Biochemist: The target is a DUF4303 domain-containing protein from Paenibacillus: MKPTQEIEALTAEIADVARTSFRTLFENGERYYYCTLFTTGEGHAPSISAWSWEALEREAARQGEESGTPGSTIAELIKWSYADSPYCCFRDENFDDVKQLFMEVLPLRNLKLTNGIVNLIRG

The starting minibinder is: MKKELKKLRFLLQFQVRGPETAEEAEEAIDILESYPYEEIETDEEEEKAYEELEKRIEEFLKKNQ

Computed backbone of the complex, before any changes:
Amino acid sequence: MKPTQEIEALTAEIADVARTSFRTLFENGERYYYCTLFTTGEGHAPSISAWSWEALEREAARQGEESGTPGSTIAELIKWSYADSPYCCFRDENFDDVKQLFMEVLPLRNLKLTNGIVNLIRG
Amino acid sequence: MKKELKKLRFLLQFQVRGPETAEEAEEAIDILESYPYEEIETDEEEEKAYEELEKRIEEFLKKNQ
Repeated sequence: MKPTQEIEALTAEIADVARTSFRTLFENGERYYYCTLFTTGEGHAPSISAWSWEALEREAARQGEESGTPGSTIAELIKWSYADSPYCCFRDENFDDVKQLFMEVLPLRNLKLTNGIVNLIRG
Repeated sequence: MKKELKKLRFLLQFQVRGPETAEEAEEAIDILESYPYEEIETDEEEEKAYEELEKRIEEFLKKNQ
């Protein structure tokens, strides 16, 4: 298989896994307002994260009780943070097939592959 | 291979605000997959980065065939 065909297949697999993962997560019936696919750029397999309004309220309340800070203040701080979500890395094992490529190719940290378009889709 | 790498890069860092259903999230991924990435201009530094990545991917695939 040609290298370009390998990259195309990898991209399609990542997109399909992301679709399946979000579909599974969204079955819990919560109202979502944010979803993302991300990588650290350090050779880790990509992961998904998401926030629902229900999850934000629960996590903000939990952190507020623990810290003494009002939950509404915490919610605004973490509202768009993929890493703070209890759904961060949902079904990470689904990305295992791409892990070897990321672990062996992307450790070349002087490549600026993490700069790109974010928030591309509205509507 | 540059077109394919641009597509992979942008897919790996998408963020969508406002999807309420899995179908809306899936539609966002479809739009990213169909985007005309070959028409996006790149600067000289980005061109060099893509060239180096292409070389390393080709080397990786040869070693693992």

Structural biologist: The structures and binding effects here are all computed estimates, untested by experiment.

Biochemist: Round one is F14R. The binder's loop residue Phe14 packs against target Phe22, Thr36 and Leu37, with backbone hydrogen bonds to the latter pair. Is this favourable?

Structural biologist: No, it is predicted to be unfavourable, and no reliable pose emerges. Arginine could make the same backbone bonds, so the likely problem is a charge replacing a ring on a hydrophobic surface. The starting design remains our reference.

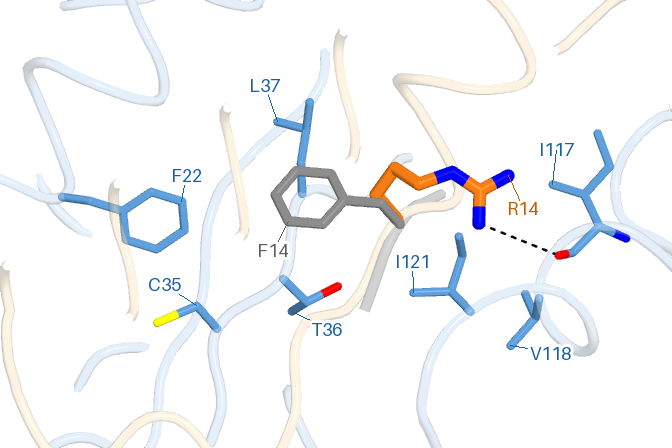
F14R near target Phe22, Thr36 and Leu37, with the old side chain gray, the new one orange and target residues blue. The close-ups each come from a single predicted structure, whose polar contacts are dashed; the description keeps to bonds found in a majority of the models.

Biochemist: In the binder's first helix, Glu4 touches target Thr4, Ile7 and the like-charged Glu8, while Leu8 touches target Thr11. True or false: E4R+L8F favours binding.

Structural biologist: False; predicted binding is far worse, with no dependable placement. Phenylalanine may crowd the target's helix, but either mutation could be responsible.

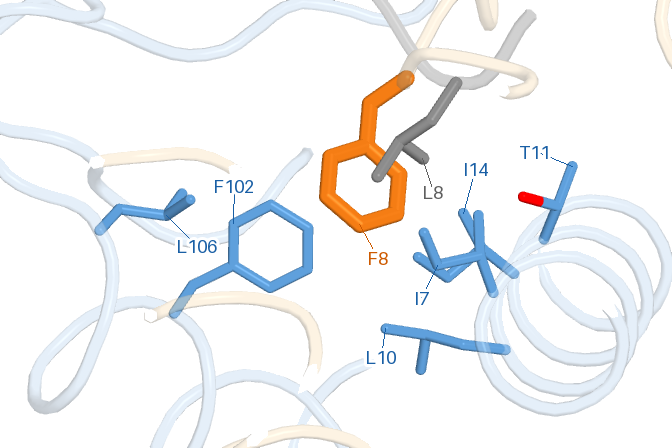
L8F near target Ile7, Thr11 and Ile14.

Biochemist: Tell me whether E4M, at that same glutamate, affects binding.

Structural biologist: It seems to: predicted binding improves, and this becomes the reference. Met4 touches target Thr4 and the pose shifts. Binder Leu8, Gln15 and Arg17 gain target Leu106, Thr36 and Ile121 respectively, while some contacts with target Pro3 and Ile7 disappear. Relieving charge repulsion may help, but the shift obscures the cause.

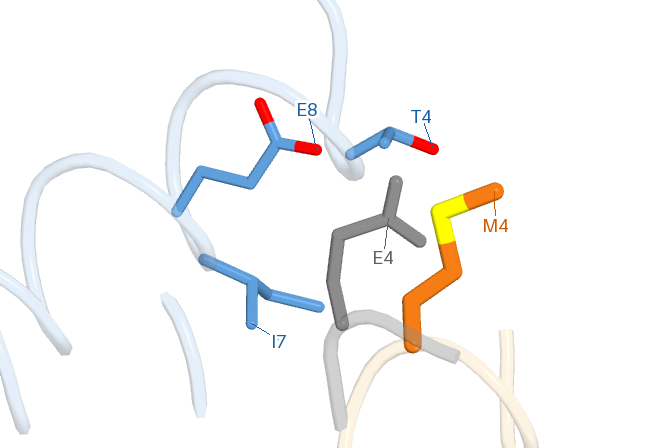
E4M beside target Thr4, Ile7 and Glu8.

Biochemist: Is Q13L+E26R favourable? Binder Gln13 grazes target Leu37 and Ile117 through Asn119. Glu26, in the binder's second helix, packs on target Arg19 and forms a salt bridge with Arg23.

Structural biologist: No, it is strongly unfavourable in the prediction, which finds no convincing pose. I suspect the charge reversal beside those arginines, though the mutations aren't separated.

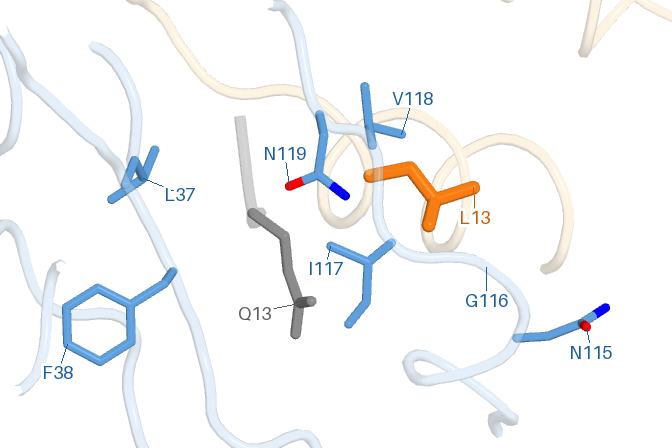
Q13L overlaid on the reference pose, near target Leu37, Ile117 and Val118.

Biochemist: Binder loop residue Glu20 brushes target Phe26 and Tyr32, and Ala25, in the second helix, touches target Phe22. True or false: E20Q+A25V favours binding.

Structural biologist: False; modelled binding is about unchanged, so the reference stays. Gln20 packs on target Phe26 and Tyr32, with a backbone hydrogen bond to the tyrosine. Val25 reaches target Phe22, Phe26 and Cys35, while binder Ile29 loses Phe22. The added contacts bring no net benefit.

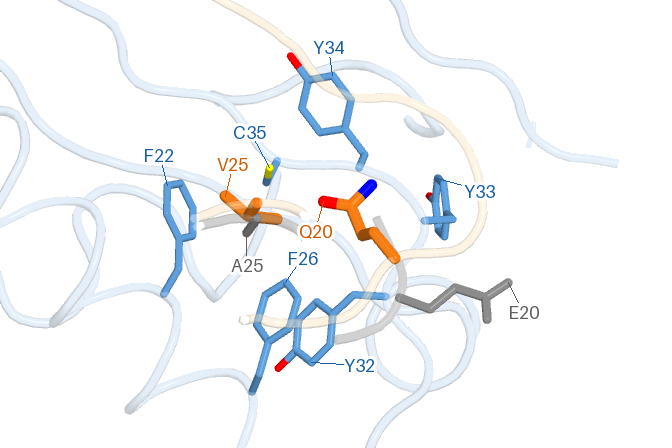
E20Q+A25V with target Phe22, Phe26, Tyr32 and Cys35.

Biochemist: Does E54L+L61P affect binding? Both lie in the binder's third helix, with Glu54 against target Leu120 and Leu61 just reaching target Arg122.

Structural biologist: It seems to: predicted binding weakens sharply, leaving no trustworthy pose. Proline may disrupt the helix, though losing the glutamate could also matter.

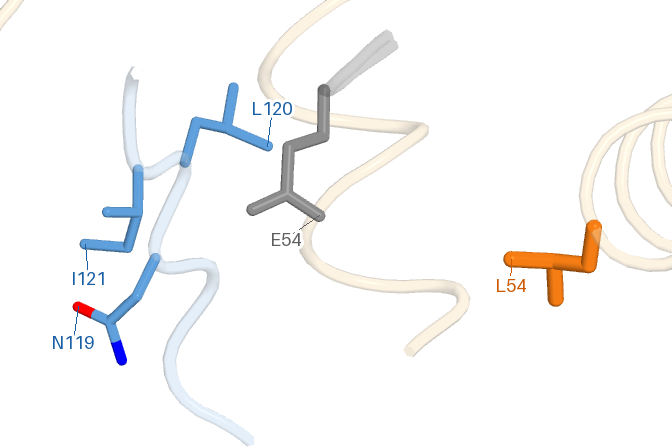
E54L overlaid on the reference pose, near target Asn119, Leu120 and Ile121.

Biochemist: Would E33D+E54F be favourable? It changes Glu54 again, plus Glu33 in the binder's second helix, which touches target Ala15 and pairs with Arg19.

Structural biologist: No, it is predicted to be much worse, and the placement is uncertain. Aspartate keeps the charge but may be too short for the salt bridge. The bulky phenylalanine is another suspect.

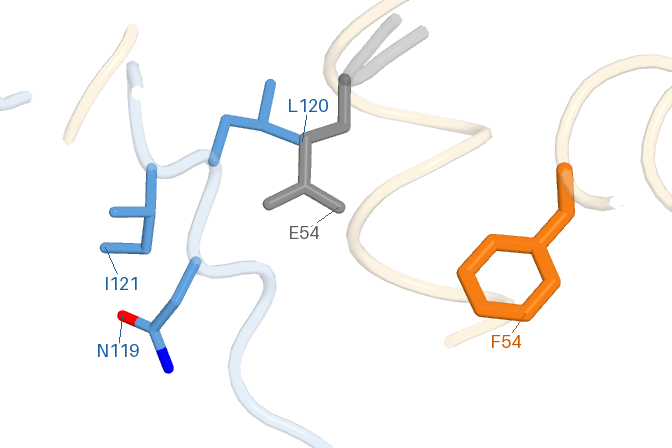
E54F overlaid on the reference pose, beside target Leu120 and Ile121.

Biochemist: True or false: Q13L+V16I favours binding. Binder Gln13 has those glancing contacts, and Val16, in the binder's strand, bonds backbone to backbone with target Cys35.

Structural biologist: False; predicted binding is essentially unaffected, and we keep the reference. Leu13 packs on target Ile117, and Ile16 retains the backbone bond while adding packing on Cys35. Binder Gln15 and Pro19 lose contacts, perhaps offsetting this. Leucine's tolerance here points toward E26R as the problem in round four.

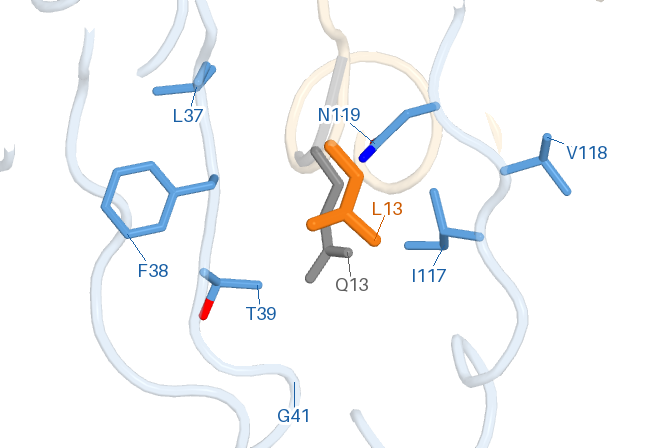
Q13L near target Leu37, Phe38 and Ile117.

Biochemist: Tell me whether A22Q affects binding. Ala22, in the binder's second helix, rests against target Arg23 and Phe26.

Structural biologist: It seems to: computed binding is far weaker, without a credible pose. The helix probably sits too close to the target here to accommodate glutamine.

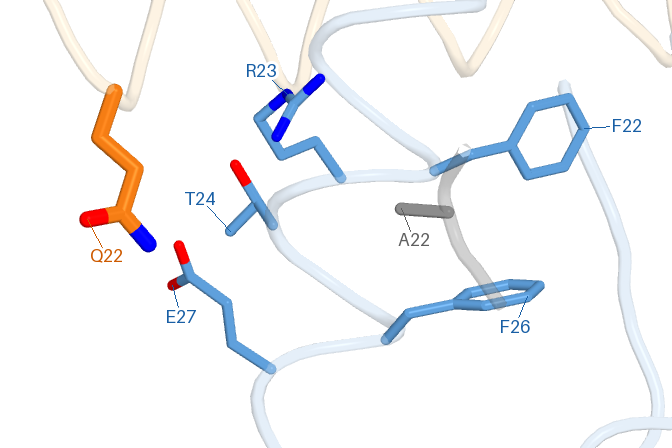
A22Q overlaid on the reference pose, near target Arg23 and Phe26.

Biochemist: Is E54R+K62V favourable? In the binder's third helix, Glu54 contacts target Leu120, and Lys62 skims target Arg122.

Structural biologist: No, the prediction is strongly unfavourable and settles on no clear pose. Reversing a charge or introducing valine, a poor helix former, might unsettle this helix. The light contacts explain little.

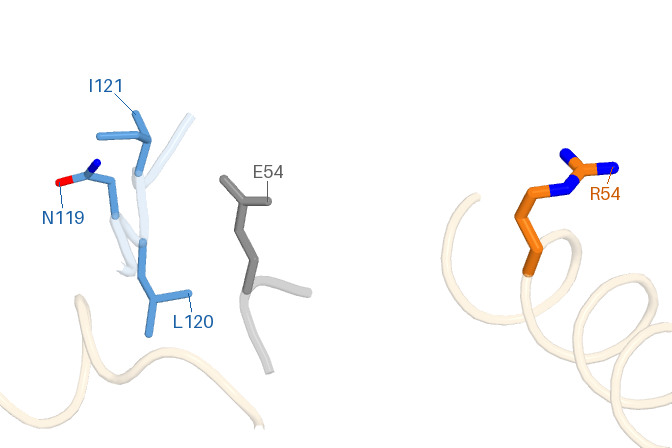
E54R overlaid on the reference pose, near target Leu120 and Ile121.

Biochemist: True or false: I29L+E54F favours binding. Alongside Glu54, this changes Ile29 in the binder's second helix, which lies against target Ala15, Ala18, Arg19 and Phe22.

Structural biologist: False; it is expected to disfavour binding heavily, with no reliable pose. Leucine branches differently and may fit poorly, but E54F also appeared in round seven, so I can't blame either alone.

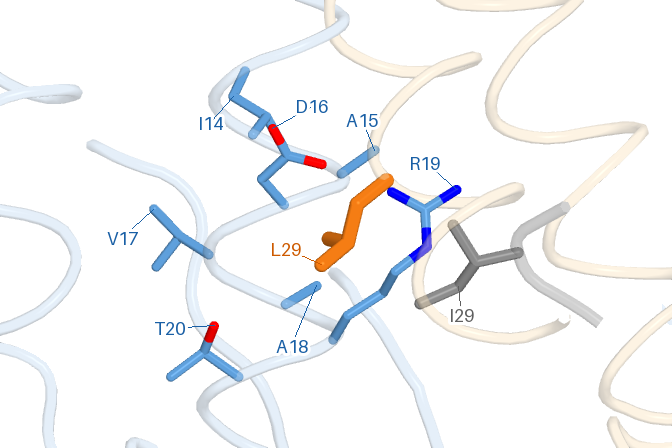
I29L overlaid on the reference pose, near target Ala15, Ala18 and Arg19.

Biochemist: Does E20Q by itself affect binding? That is the binder glutamate brushing target Phe26 and Tyr32.

Structural biologist: It seems to: predicted binding weakens. Gln20 only grazes Tyr32, the pose shifts, and binder Leu8 loses target Thr11, although other contacts form. The local contacts don't explain the drop, but it hints that A25V was compensating in round five.

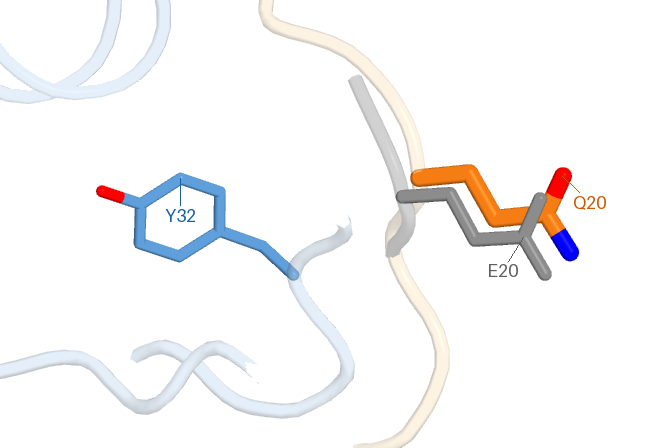
E20Q beside target Tyr32.

Biochemist: Is R17I+Q65D favourable? Arg17, in the binder's strand, packs on target Trp80, Ile121 and Arg122. The binder's terminal Gln65 hydrogen-bonds to that Arg122.

Structural biologist: No, it is modelled as unfavourable. Ile17 touches target Tyr34 and Trp80 but misses Ile121 and Arg122, and Asp65 makes no lasting contact. Both shorter side chains let go of the target's tail, which plausibly explains the loss.

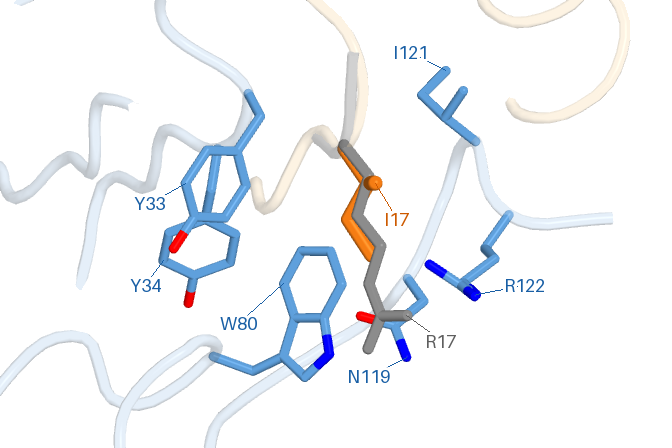
R17I near target Tyr34, Trp80, Ile121 and Arg122.

Biochemist: True or false: Q13L+I29T favours binding. These replace the binder's lightly touching Gln13 and the Ile29 packed against the target's helix.

Structural biologist: False; predicted binding falls steeply, and no convincing pose remains. Since Leu13 was tolerated in round eight, the likelier cause is the smaller, polar threonine in a largely hydrophobic spot.

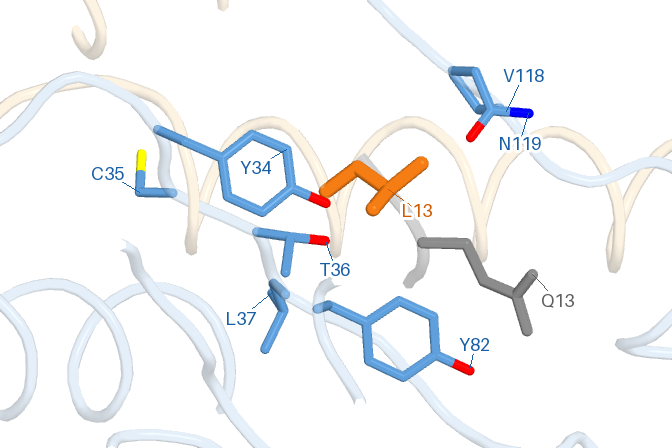
Q13L overlaid on the reference pose, near target Thr36, Leu37 and Val118.

Biochemist: Tell me whether E24Q+A25V affects binding. In the binder's second helix, Glu24 has no persistent target contact, and Ala25 touches target Phe22.

Structural biologist: It seems to: predicted binding improves greatly, and this becomes the reference. Val25 packs on target Phe22, Phe26 and Cys35, while Gln24 stays clear of the target. Binder Arg17 gains target Tyr34, though Ile29 loses Ala15 and Ala18. Valine plausibly fills the aromatic patch better, but it brought no net gain alongside E20Q, so removing Glu24's charge may also contribute.

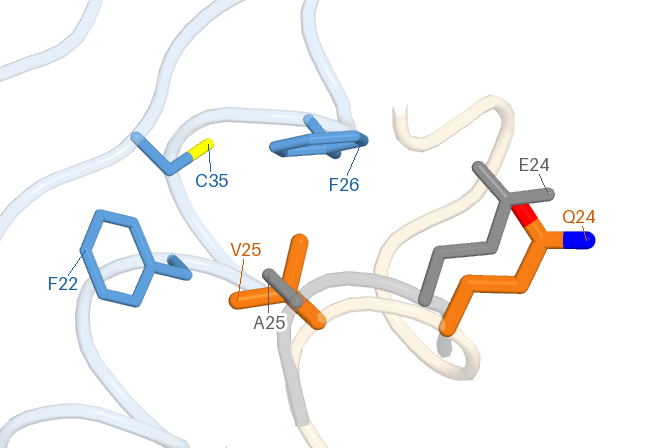
E24Q+A25V with target Phe22, Phe26 and Cys35.

Biochemist: Is E20Q+E54Q favourable? In this reference, binder Glu20 only grazes target Phe26, and Glu54 has no steady contact.

Structural biologist: It is predicted to be neutral, so the reference stands. Gln20 still grazes Phe26, and Gln54 holds no contact either. These peripheral changes may matter little here, or may cancel.

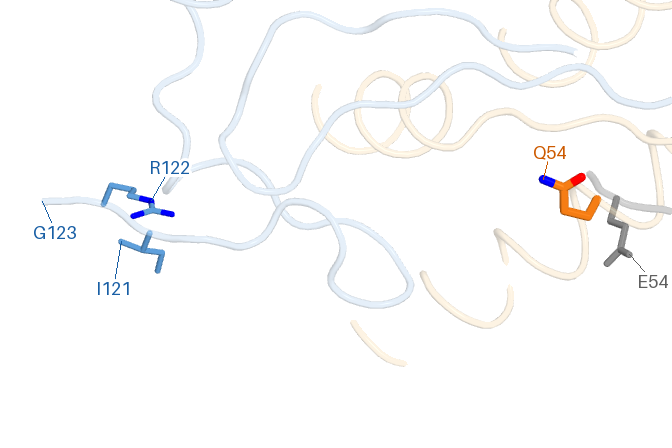
E54Q near target Ile121, Arg122 and Gly123.

Biochemist: True or false: F14K+E26W favours binding. Binder Phe14 packs on target Leu37 and bonds through its backbone to Thr36 and Leu37. Binder Glu26 still meets target Arg19 and Arg23.

Structural biologist: False; modelled binding is far worse, with no dependable pose. Lysine brings charge to a hydrophobic site, and tryptophan removes a salt bridge. Both echo earlier losses, and either could be responsible.

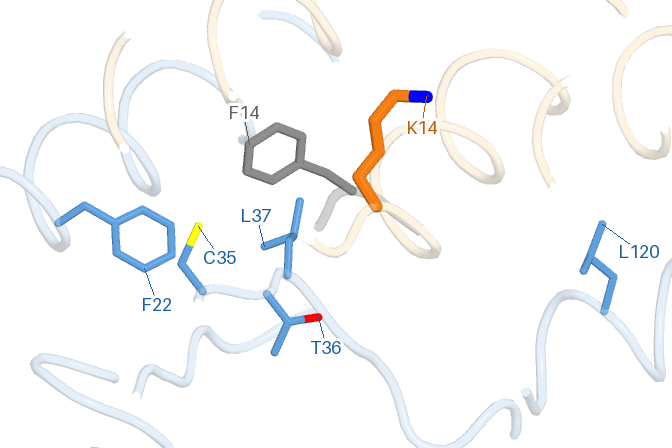
F14K near target Phe22, Thr36 and Leu37.

Biochemist: Does M4E+E54Q affect binding? Binder Met4 now touches target Ile7 and Glu8, while Glu54 has no lasting contact.

Structural biologist: It seems to: predicted binding improves, and both mutations are kept. Glu4 packs on target Thr4, Ile7 and Glu8 despite the like charge, and Gln54 stays out of contact. Binder Met1 gains target Thr4, while Leu8 loses Leu106. The contacts don't explain the gain well. Since this reverses round three, the preference at position 4 may depend on the rest of the binder.

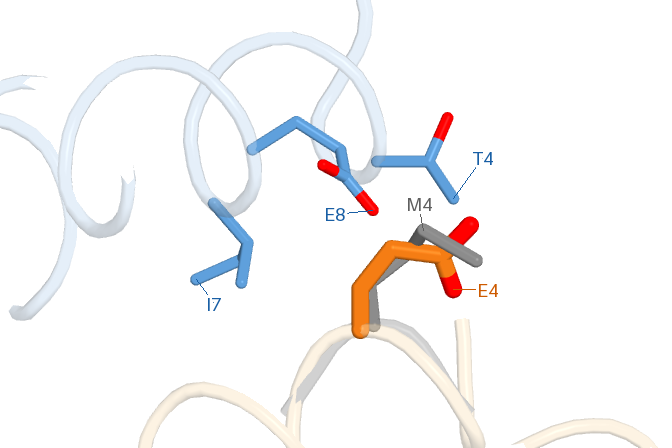
M4E beside target Thr4, Ile7 and Glu8.

Biochemist: Which design is best overall?

Structural biologist: That last one, which differs from the start by E24Q+A25V+E54Q. It is predicted to bind far better, with a confidently modelled interface: MKKELKKLRFLLQFQVRGPETAEQVEEAIDILESYPYEEIETDEEEEKAYEELQKRIEEFLKKNQ

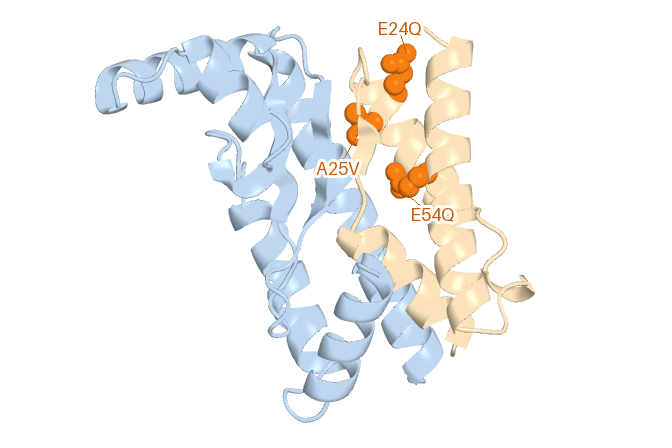
The final complex, with the target pale blue, the binder pale orange and side chains that differ from the start as orange spheres.

Biochemist: What does this target want from a binder?

Structural biologist: The predictions favour backbone pairing from binder Phe14, Val16 and Gly18 to target Leu37, Cys35 and Tyr33, flanked by hydrophobic packing. Binder Leu8 and Leu11 lie along the target's first helix, Phe14 covers Leu37, and the long Arg17 reaches Tyr34 and Trp80.

In the binder's second helix, they favour a small residue at 22, isoleucine at 29, and valine at 25 against target Phe22 and Phe26, together with glutamine at 24. The acidic Glu26, Asp30 and Glu33 complement target Arg19 and Arg23.

They disfavour positive charge at binder position 14 and a larger side chain at 22. With less certainty, because the mutations came in pairs, they argue against altering Glu26, Ile29 or Glu33, putting proline in the third helix, or placing leucine, phenylalanine or arginine at 54, where glutamine is accepted. Added contacts alone do not guarantee better predicted binding.